Designing an antibody Fv against a HigA family antidote protein

The target is an addiction module antidote protein of the HigA family, from Alphaproteobacteria.

Target sequence: MRMMADQRDFPPLKPGIFLRDRVLRRPGSRITQEALADALDVSRFTVNQIVNGHRAITADMAVRLAFVLGTSPDLWLDMQKRVDLFEAGRRLAHEMPKLVKLRREEAQPFISGD

Starting Fv, numbered sequentially along each chain: VH: QVQLQQSDAELVKPGASVKISCKASGYTSIINLIHWVKQKPEQGLEWIGYINIRTGFTKYNEKFKGKATLTADKSSSTAYMQLNSLTSEDSAVYFCKMDPYDYWGQGTTLTVSS VL: DIVMTQSQKFMSTSLGNRVSVTCKASQNIDDALAWFQQKPGQSPKTLIYSASKRHSGVPDRFTGSGSGTDFTLTINNVQSEDLAEYFCQQRFNNPKTFGGGTKLEIK

Backbone model:
Amino acid sequence: MRMMADQRDFPPLKPGIFLRDRVLRRPGSRITQEALADALDVSRFTVNQIVNGHRAITADMAVRLAFVLGTSPDLWLDMQKRVDLFEAGRRLAHEMPKLVKLRREEAQPFISGD
Amino acid sequence: QVQLQQSDAELVKPGASVKISCKASGYTSIINLIHWVKQKPEQGLEWIGYINIRTGFTKYNEKFKGKATLTADKSSSTAYMQLNSLTSEDSAVYFCKMDPYDYWGQGTTLTVSS
Amino acid sequence: DIVMTQSQKFMSTSLGNRVSVTCKASQNIDDALAWFQQKPGQSPKTLIYSASKRHSGVPDRFTGSGSGTDFTLTINNVQSEDLAEYFCQQRFNNPKTFGGGTKLEIK
């Protein structure tokens, strides 16, 4: 049984899918991908890739989204962080047995020259 | 209901400047882009640019850089377009249009008499 | 700039007929296309956005179709009030650009 993180079997919501569903598809919304792209000052292609889950949200994009939509940048980056950790955990699953824990069980989490 | 009210028709002499207004009301979207469009008889429609009413951010069609200047008054929800160094080629009907709801103003006719 | 071509400048039809207005883009614009109606002496009115979505209050006899480069506005059961000029506009890239327009006459 793995003692590893909660990311192992629960794919997190991609921030692009959240953007699609909560902004573009919000009831009463008429916001198109091109209108959002204009507001963000990015290409429509970039918005398309984000809302279809094909492009990660960068720090730059998180700042743009936060400004345009009235959110914090952390909203977007926290969602993207969870996606990145989940995907890395899946990619590295076969490598985990090769890794060596350096932390001692009784002491500090990090002890240099221990 | 979004409504866009433009200023009255203008008759001006060559070389003068004019400032056309577009007042928005009934608007509740978080995206506040006012586009400007030129229509000459028999020549179709040309996109001039847009302005974000809340921030003052602008984008221009390169063809209209130096001819048109877009400004906004956030407190009155009014966008302005100033046209400089007028010639007979500037005689047209000018429309504003609100994104994302895509409603048009009634148009402002500019006549530059030679 | 993306060139939008409406190859037919004039079209004539009878009441109750079906007409199709075409618009071609010089490059792929996905579904970033709008259709406008302009009646004589009036401002444009948006009919279709995102290639196929009807604007608020637009009768369902107006339909938009296509993606990529080839787009069609179809008017079913043409009415006398459909006497107008019809324009497409791409919204994919700046500058936003319009087709040359198609004037529909009702005989």

Every structure and binding outcome here is a computed prediction, and nothing has been measured.

How does light-chain D30->W rate: does it help, hurt, or stay neutral? Its predicted effect is neutral, so the starting Fv remains the working design. The aspartate, in CDR-L1, forms a salt bridge with target R44. Tryptophan instead lies against target R44, F45 and N48, while light-chain A32 loses its contact with R44. The broad ring may make up for the lost charge pair without adding anything more.

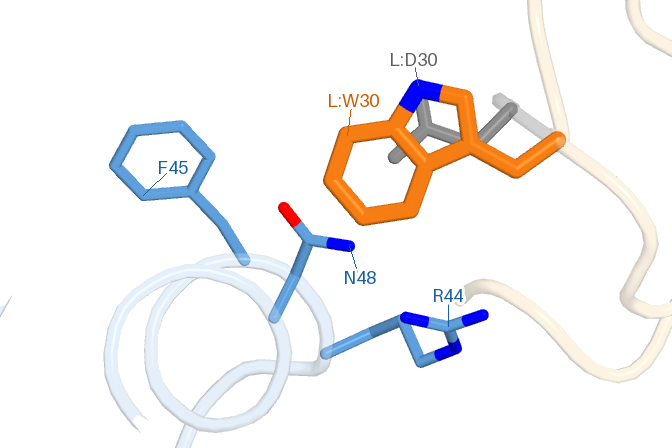
Light-chain D30->W beside target R44, F45 and N48, with the old side chain gray, the new one orange and the target's residues blue. The close-ups each come from a single predicted structure, whose polar contacts are dashed; some don't hold up in repeat predictions, and the text doesn't count them.

Consider heavy-chain H35->R + F57->Y. Does it raise, lower, or preserve binding? It lowers predicted binding sharply and is dropped. In the working design, H35 in CDR-H1 only grazes target D38, and F57 in CDR-H2 rests against target D41. The mutant cannot be placed reliably on the target, so there are no new contacts to read. A long arginine may not fit at position 35, but either edit could be responsible.

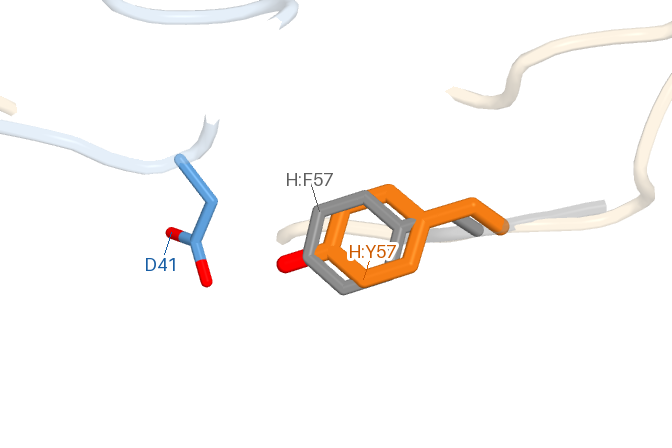
Heavy-chain F57->Y near target D41, with the mutant laid onto the earlier design's pose.

What is the verdict on heavy-chain F57->L: tighter, looser, or the same binding? Tighter, by prediction, and this mutant becomes the working design. Leucine sits against target D41 just as phenylalanine does, so the contacts alone do not explain the gain. A smaller, nonaromatic side chain may simply fit better beside that aspartate.

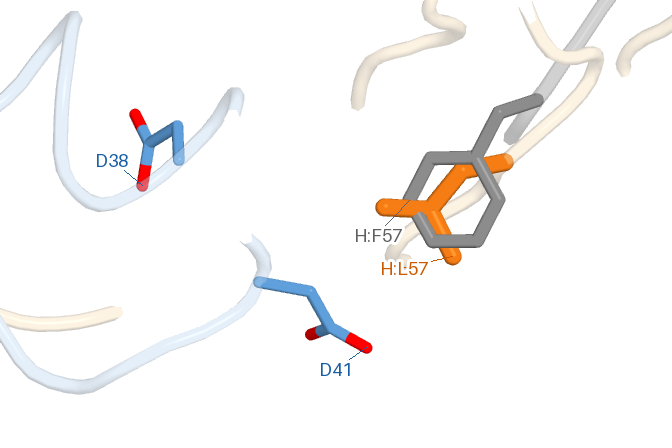
Heavy-chain F57->L with target D38 and D41.

Should heavy-chain Y50->D + light-chain F92->L bind worse than the working design? Yes, it is predicted to bind far worse, and neither edit is kept. Y50 in CDR-H2 touches and hydrogen-bonds to target D38, while F92 in CDR-L3 leans on target R44. No trustworthy complex emerges for the mutant. Replacing a hydrogen-bond donor with a negative charge beside target D38 is a plausible cause, although the two edits are not separated.

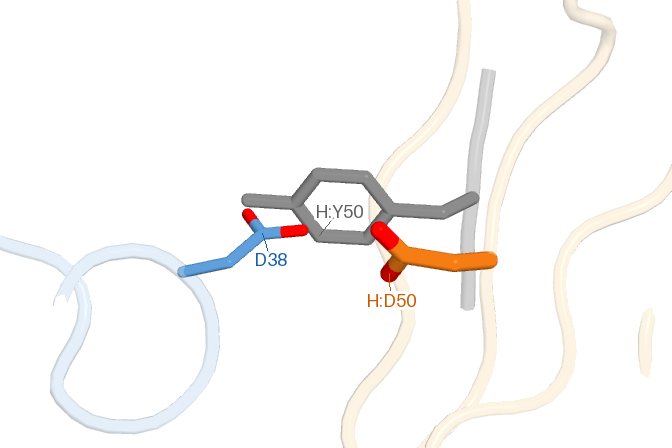
Heavy-chain Y50->D next to target D38.

Rate heavy-chain D99->E: helpful, harmful, or neutral? Neutral in the prediction, so D99 stays. This CDR-H3 aspartate lies near the like charge of target D38. Glutamate, one carbon longer, reaches target A35 but still holds a negative charge close to D38, so any repulsion probably persists.

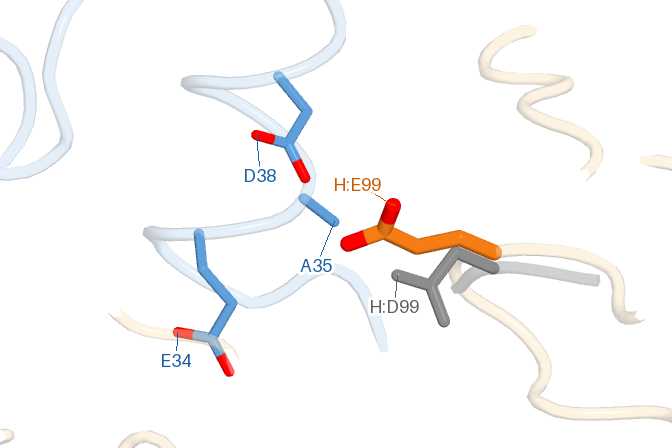
Heavy-chain D99->E with target E34, A35 and D38.

Take heavy-chain Y101->Q. Is binding raised, lowered, or preserved? Predicted binding is raised, and the edit joins the working design. The tyrosine in CDR-H3 rests against target R30, whereas the glutamine hydrogen-bonds to R30 through its own backbone. Heavy-chain D99 also ceases to sit close to target D38. Both changes suggest that the loop settles differently without the bulky ring, so the benefit need not come from glutamine's amide.

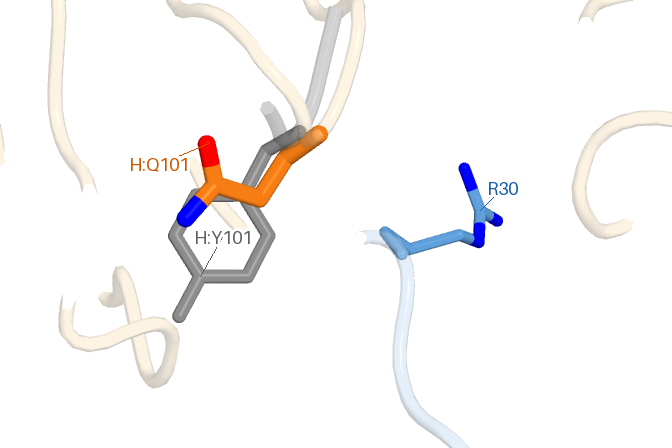
Heavy-chain Y101->Q beside target R30.

Give a verdict on light-chain A32->E: tighter, looser, or the same? Binding is expected to be much looser, and the alanine stays. This small CDR-L1 residue tucks against target R44. Glutamate might seem a natural partner for arginine, yet the mutant has no dependable placement on the target. The site may be too cramped, or already acidic enough with light-chain D30 and D31 and target E34 nearby.

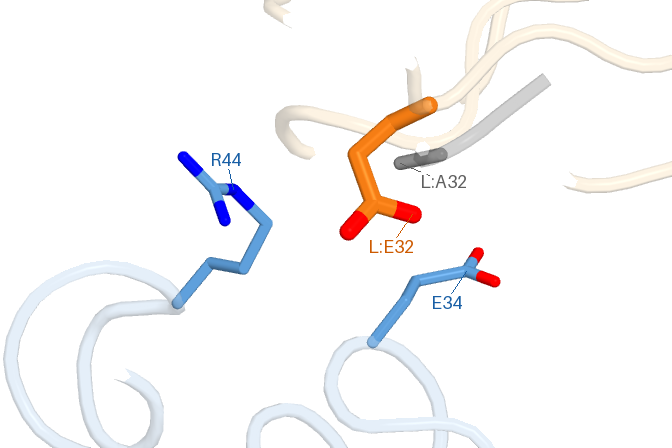
Light-chain A32->E with target E34 and R44.

Would heavy-chain I30->L + T55->E bind worse than the working design? Yes, the prediction is worse, and the pair is set aside. Position 30 in CDR-H1 still meets target L69, and position 55 in CDR-H2 still meets target F67. Elsewhere, heavy-chain Y50 gains a hydrogen bond to the backbone of target D38, but heavy-chain L33 and L57 lose touch with target D38 and D41, respectively. A differently branched side chain or a new charge against this hydrophobic patch may shift the loops.

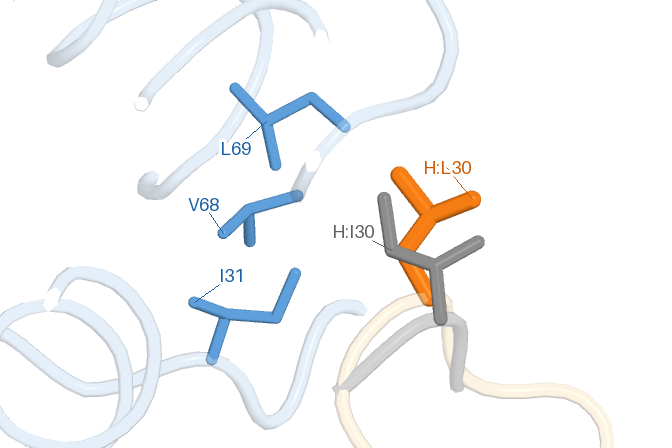
Heavy-chain I30->L with target I31, V68 and L69.

Does light-chain N94->S help, hurt, or make no difference? It makes little predicted difference and is not adopted. The asparagine in CDR-L3 just brushes target D38, and serine makes no consistent contact, as suits a position at the rim. The salt bridge from heavy-chain K59 to target D41 also disappears, with no evident cost.

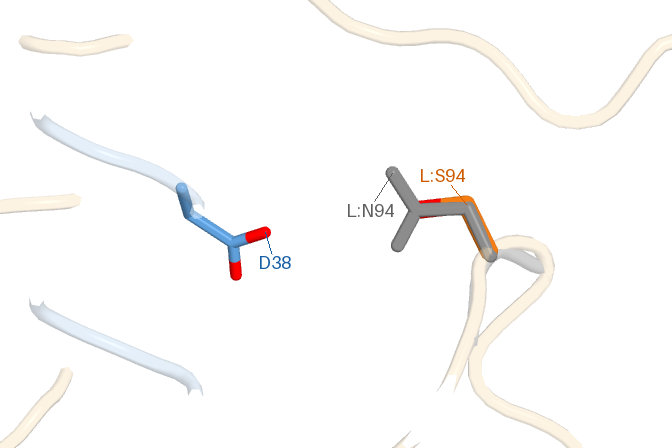
Light-chain N94->S near target D38.

Consider heavy-chain Q101->T + light-chain H55->E. Does binding rise, fall, or hold? Computed binding holds about level, and the working design is unchanged. Threonine touches target R30 but lacks the backbone hydrogen bond that Q101 makes. In CDR-L2, glutamate turns the hydrogen bond between H55 and that same arginine into a salt bridge. Like charges also draw together: heavy-chain D99 with target D38, and light-chain R91 with target R30. The gains and losses may cancel.

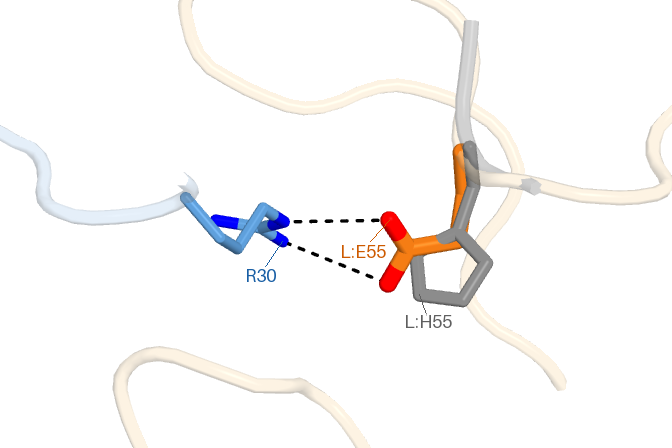
Light-chain H55->E beside target R30.

Is binding tighter, looser, or the same with heavy-chain L57->Y? It is modelled as looser, so leucine stays. Tyrosine keeps the contact with target D41 and even adds a hydrogen bond to it, so the contacts do not account for the loss. Leucine has now outperformed both phenylalanine and tyrosine, which suggests that an aromatic ring suits this spot poorly, whatever bond its hydroxyl offers.

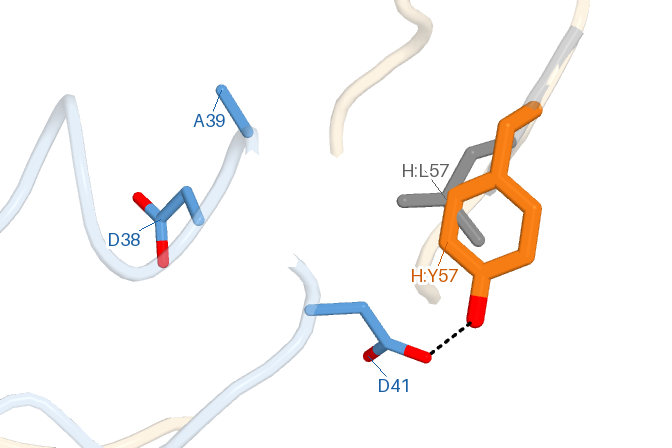
Heavy-chain L57->Y with target D38, A39 and D41.

With heavy-chain Q101 now in place, should heavy-chain D99->E bind worse than the working design? No, it is predicted to bind about the same, and again it is not carried forward. This time D99 has no stable contact with the target. Glutamate reaches target A35 but brings its charge near target D38, so a little packing is probably offset by a little repulsion.

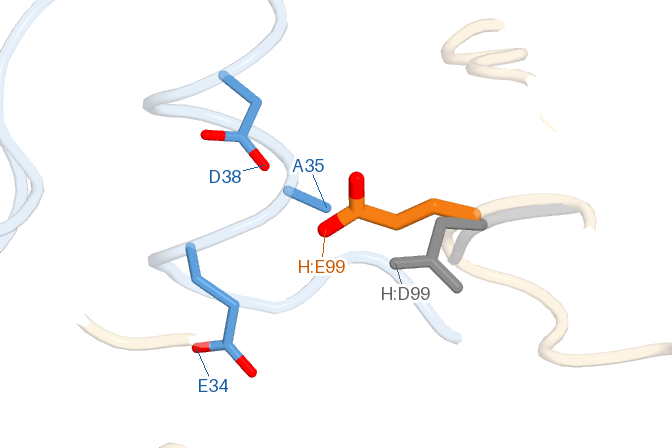
Heavy-chain D99->E alongside target E34, A35 and D38.

Rate heavy-chain I30->G + L33->W: does it help, hurt, or stay neutral? It hurts predicted binding badly and is discarded. In CDR-H1, I30 lies against target L69 and L33 against target D38, but the mutant yields no credible bound arrangement. Glycine removes a hydrophobic side chain and can loosen a loop, while tryptophan may be too large for its site. Either or both could do the damage.

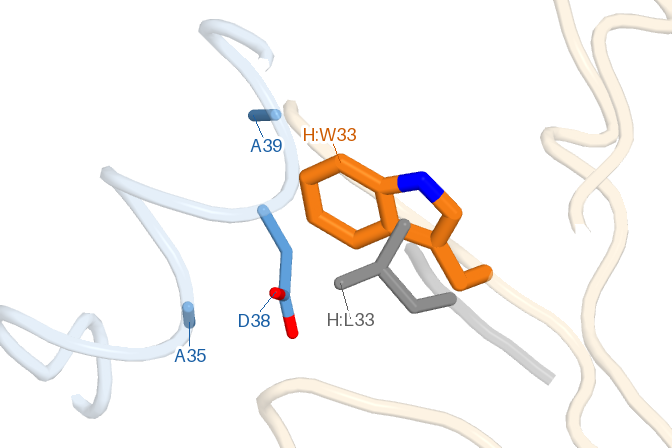
Heavy-chain L33->W with target A35, D38 and A39.

Take heavy-chain I34->M + light-chain F92->V. Does it raise, lower, or preserve binding? It raises predicted binding, and both edits enter the working design. Position 34 in CDR-H1 has no lasting target contact before or after. Valine keeps phenylalanine's contact with target R44, and heavy-chain L33 comes away from target D38, so the contacts offer no clear explanation. Methionine might adjust packing beneath the loop, or valine might leave R44 more room, but neither edit can be credited alone.

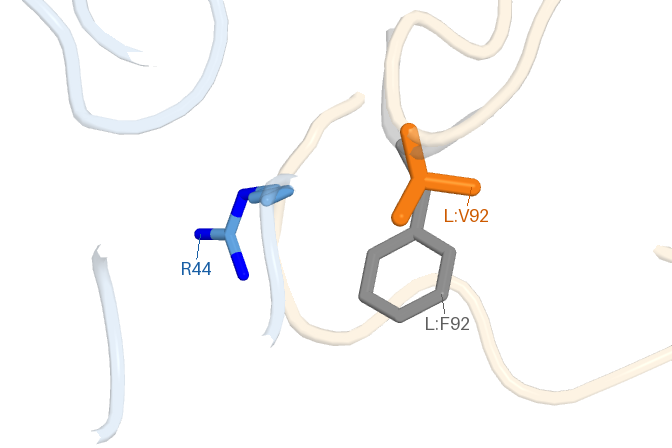
Light-chain F92->V next to target R44.

What is the verdict on heavy-chain R54->L: tighter, looser, or the same? About the same, as computed, so R54 remains. This CDR-H2 arginine lies along target F67 and hydrogen-bonds to the backbone of target F67 and V68. Leucine keeps only the packing against F67. Those hydrogen bonds may be worth little in competition with water, or leucine's hydrophobic contact may replace them.

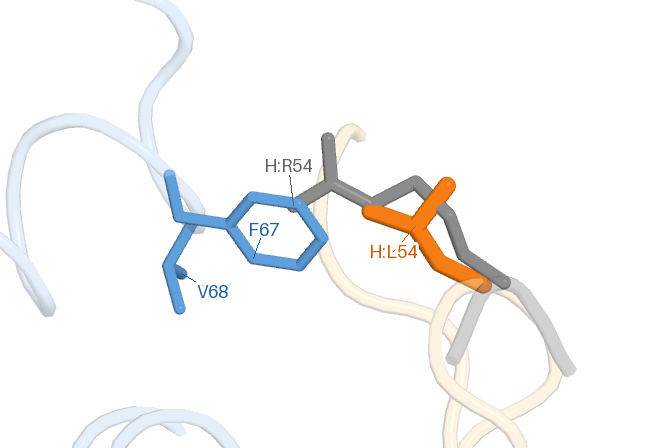
Heavy-chain R54->L with target F67 and V68.

Should heavy-chain I31->F + light-chain H55->G bind worse than the working design? Yes, its predicted binding is worse, and both edits are left out. Heavy-chain I31 in CDR-H1 nestles among target I31, L36, A39 and V68, and phenylalanine extends this to target A35 and L69. Heavy-chain L33 also regains target D38. Glycine, however, gives up histidine's hydrogen bond to target R30 and hardly reaches it, while heavy-chain P100 loses target R30 and A35. The weaker hold on R30 may outweigh the added packing, or the larger ring may displace CDR-H3.

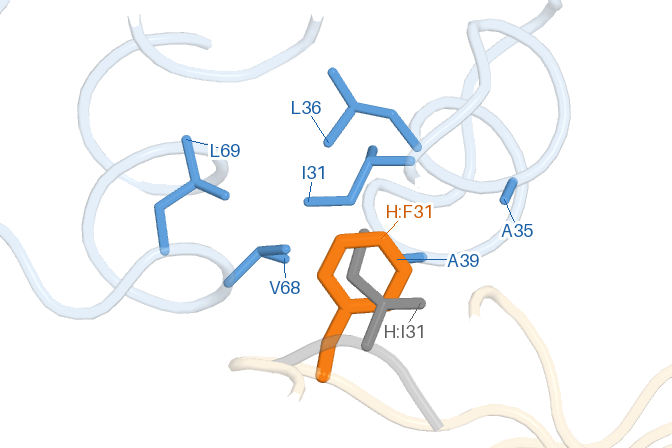
Heavy-chain I31->F among target I31, A35, L36, A39, V68 and L69.

The best design overall carries heavy-chain I34->M + F57->L + Y101->Q and light-chain F92->V. It is predicted to bind far better than the starting Fv, with moderate confidence in the modelled interface.

Final sequence: VH: QVQLQQSDAELVKPGASVKISCKASGYTSIINLMHWVKQKPEQGLEWIGYINIRTGLTKYNEKFKGKATLTADKSSSTAYMQLNSLTSEDSAVYFCKMDPQDYWGQGTTLTVSS VL: DIVMTQSQKFMSTSLGNRVSVTCKASQNIDDALAWFQQKPGQSPKTLIYSASKRHSGVPDRFTGSGSGTDFTLTINNVQSEDLAEYFCQQRVNNPKTFGGGTKLEIK

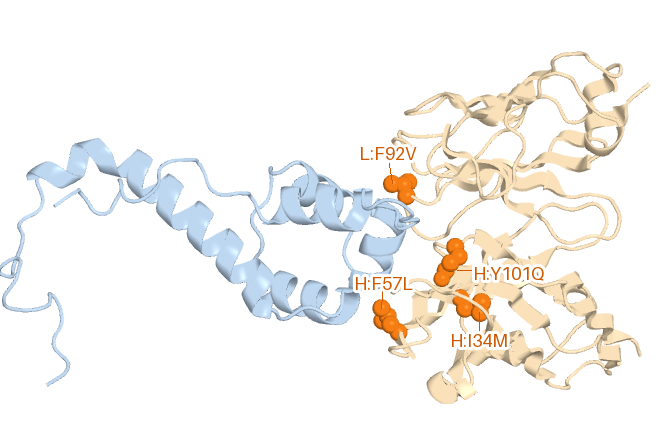
The whole final complex, with the target pale blue, the binder pale orange and the side chains that differ from the start shown as orange spheres.

The predictions favor a binder that covers the target's hydrophobic patch and supplies partners for the charges around it. Heavy-chain I30, I31 and P100 provide nonpolar surface for target I31, A35, L36, A39, V68 and L69. Heavy-chain R54 and T55 cover target F67, with leucine serving about equally at 54. Target R30 is held by the backbone of heavy-chain Q101, a salt bridge from heavy-chain D102, and hydrogen bonds from light-chain Y49 and H55. Target R44 pairs with acidic light-chain D30 and D31, though tryptophan is tolerated at 30, and rests on compact light-chain A32 and V92. Target D38 meets heavy-chain Y50 and light-chain K96, while target D41 meets heavy-chain L57 and K59, giving each acid a packing partner and a positive charge.

The clearest predicted preferences are for leucine over an aromatic ring at heavy-chain 57, glutamine over tyrosine at heavy-chain 101, and alanine over glutamate at light-chain 32. Less certainly, because the edits come in pairs, the predictions argue against acids at heavy-chain 50 and 55, bulkier residues at heavy-chain 31, 33 and 35, and glycine at heavy-chain 30 or light-chain 55. On this target they favor side chains that fit the available space over those that merely add contacts.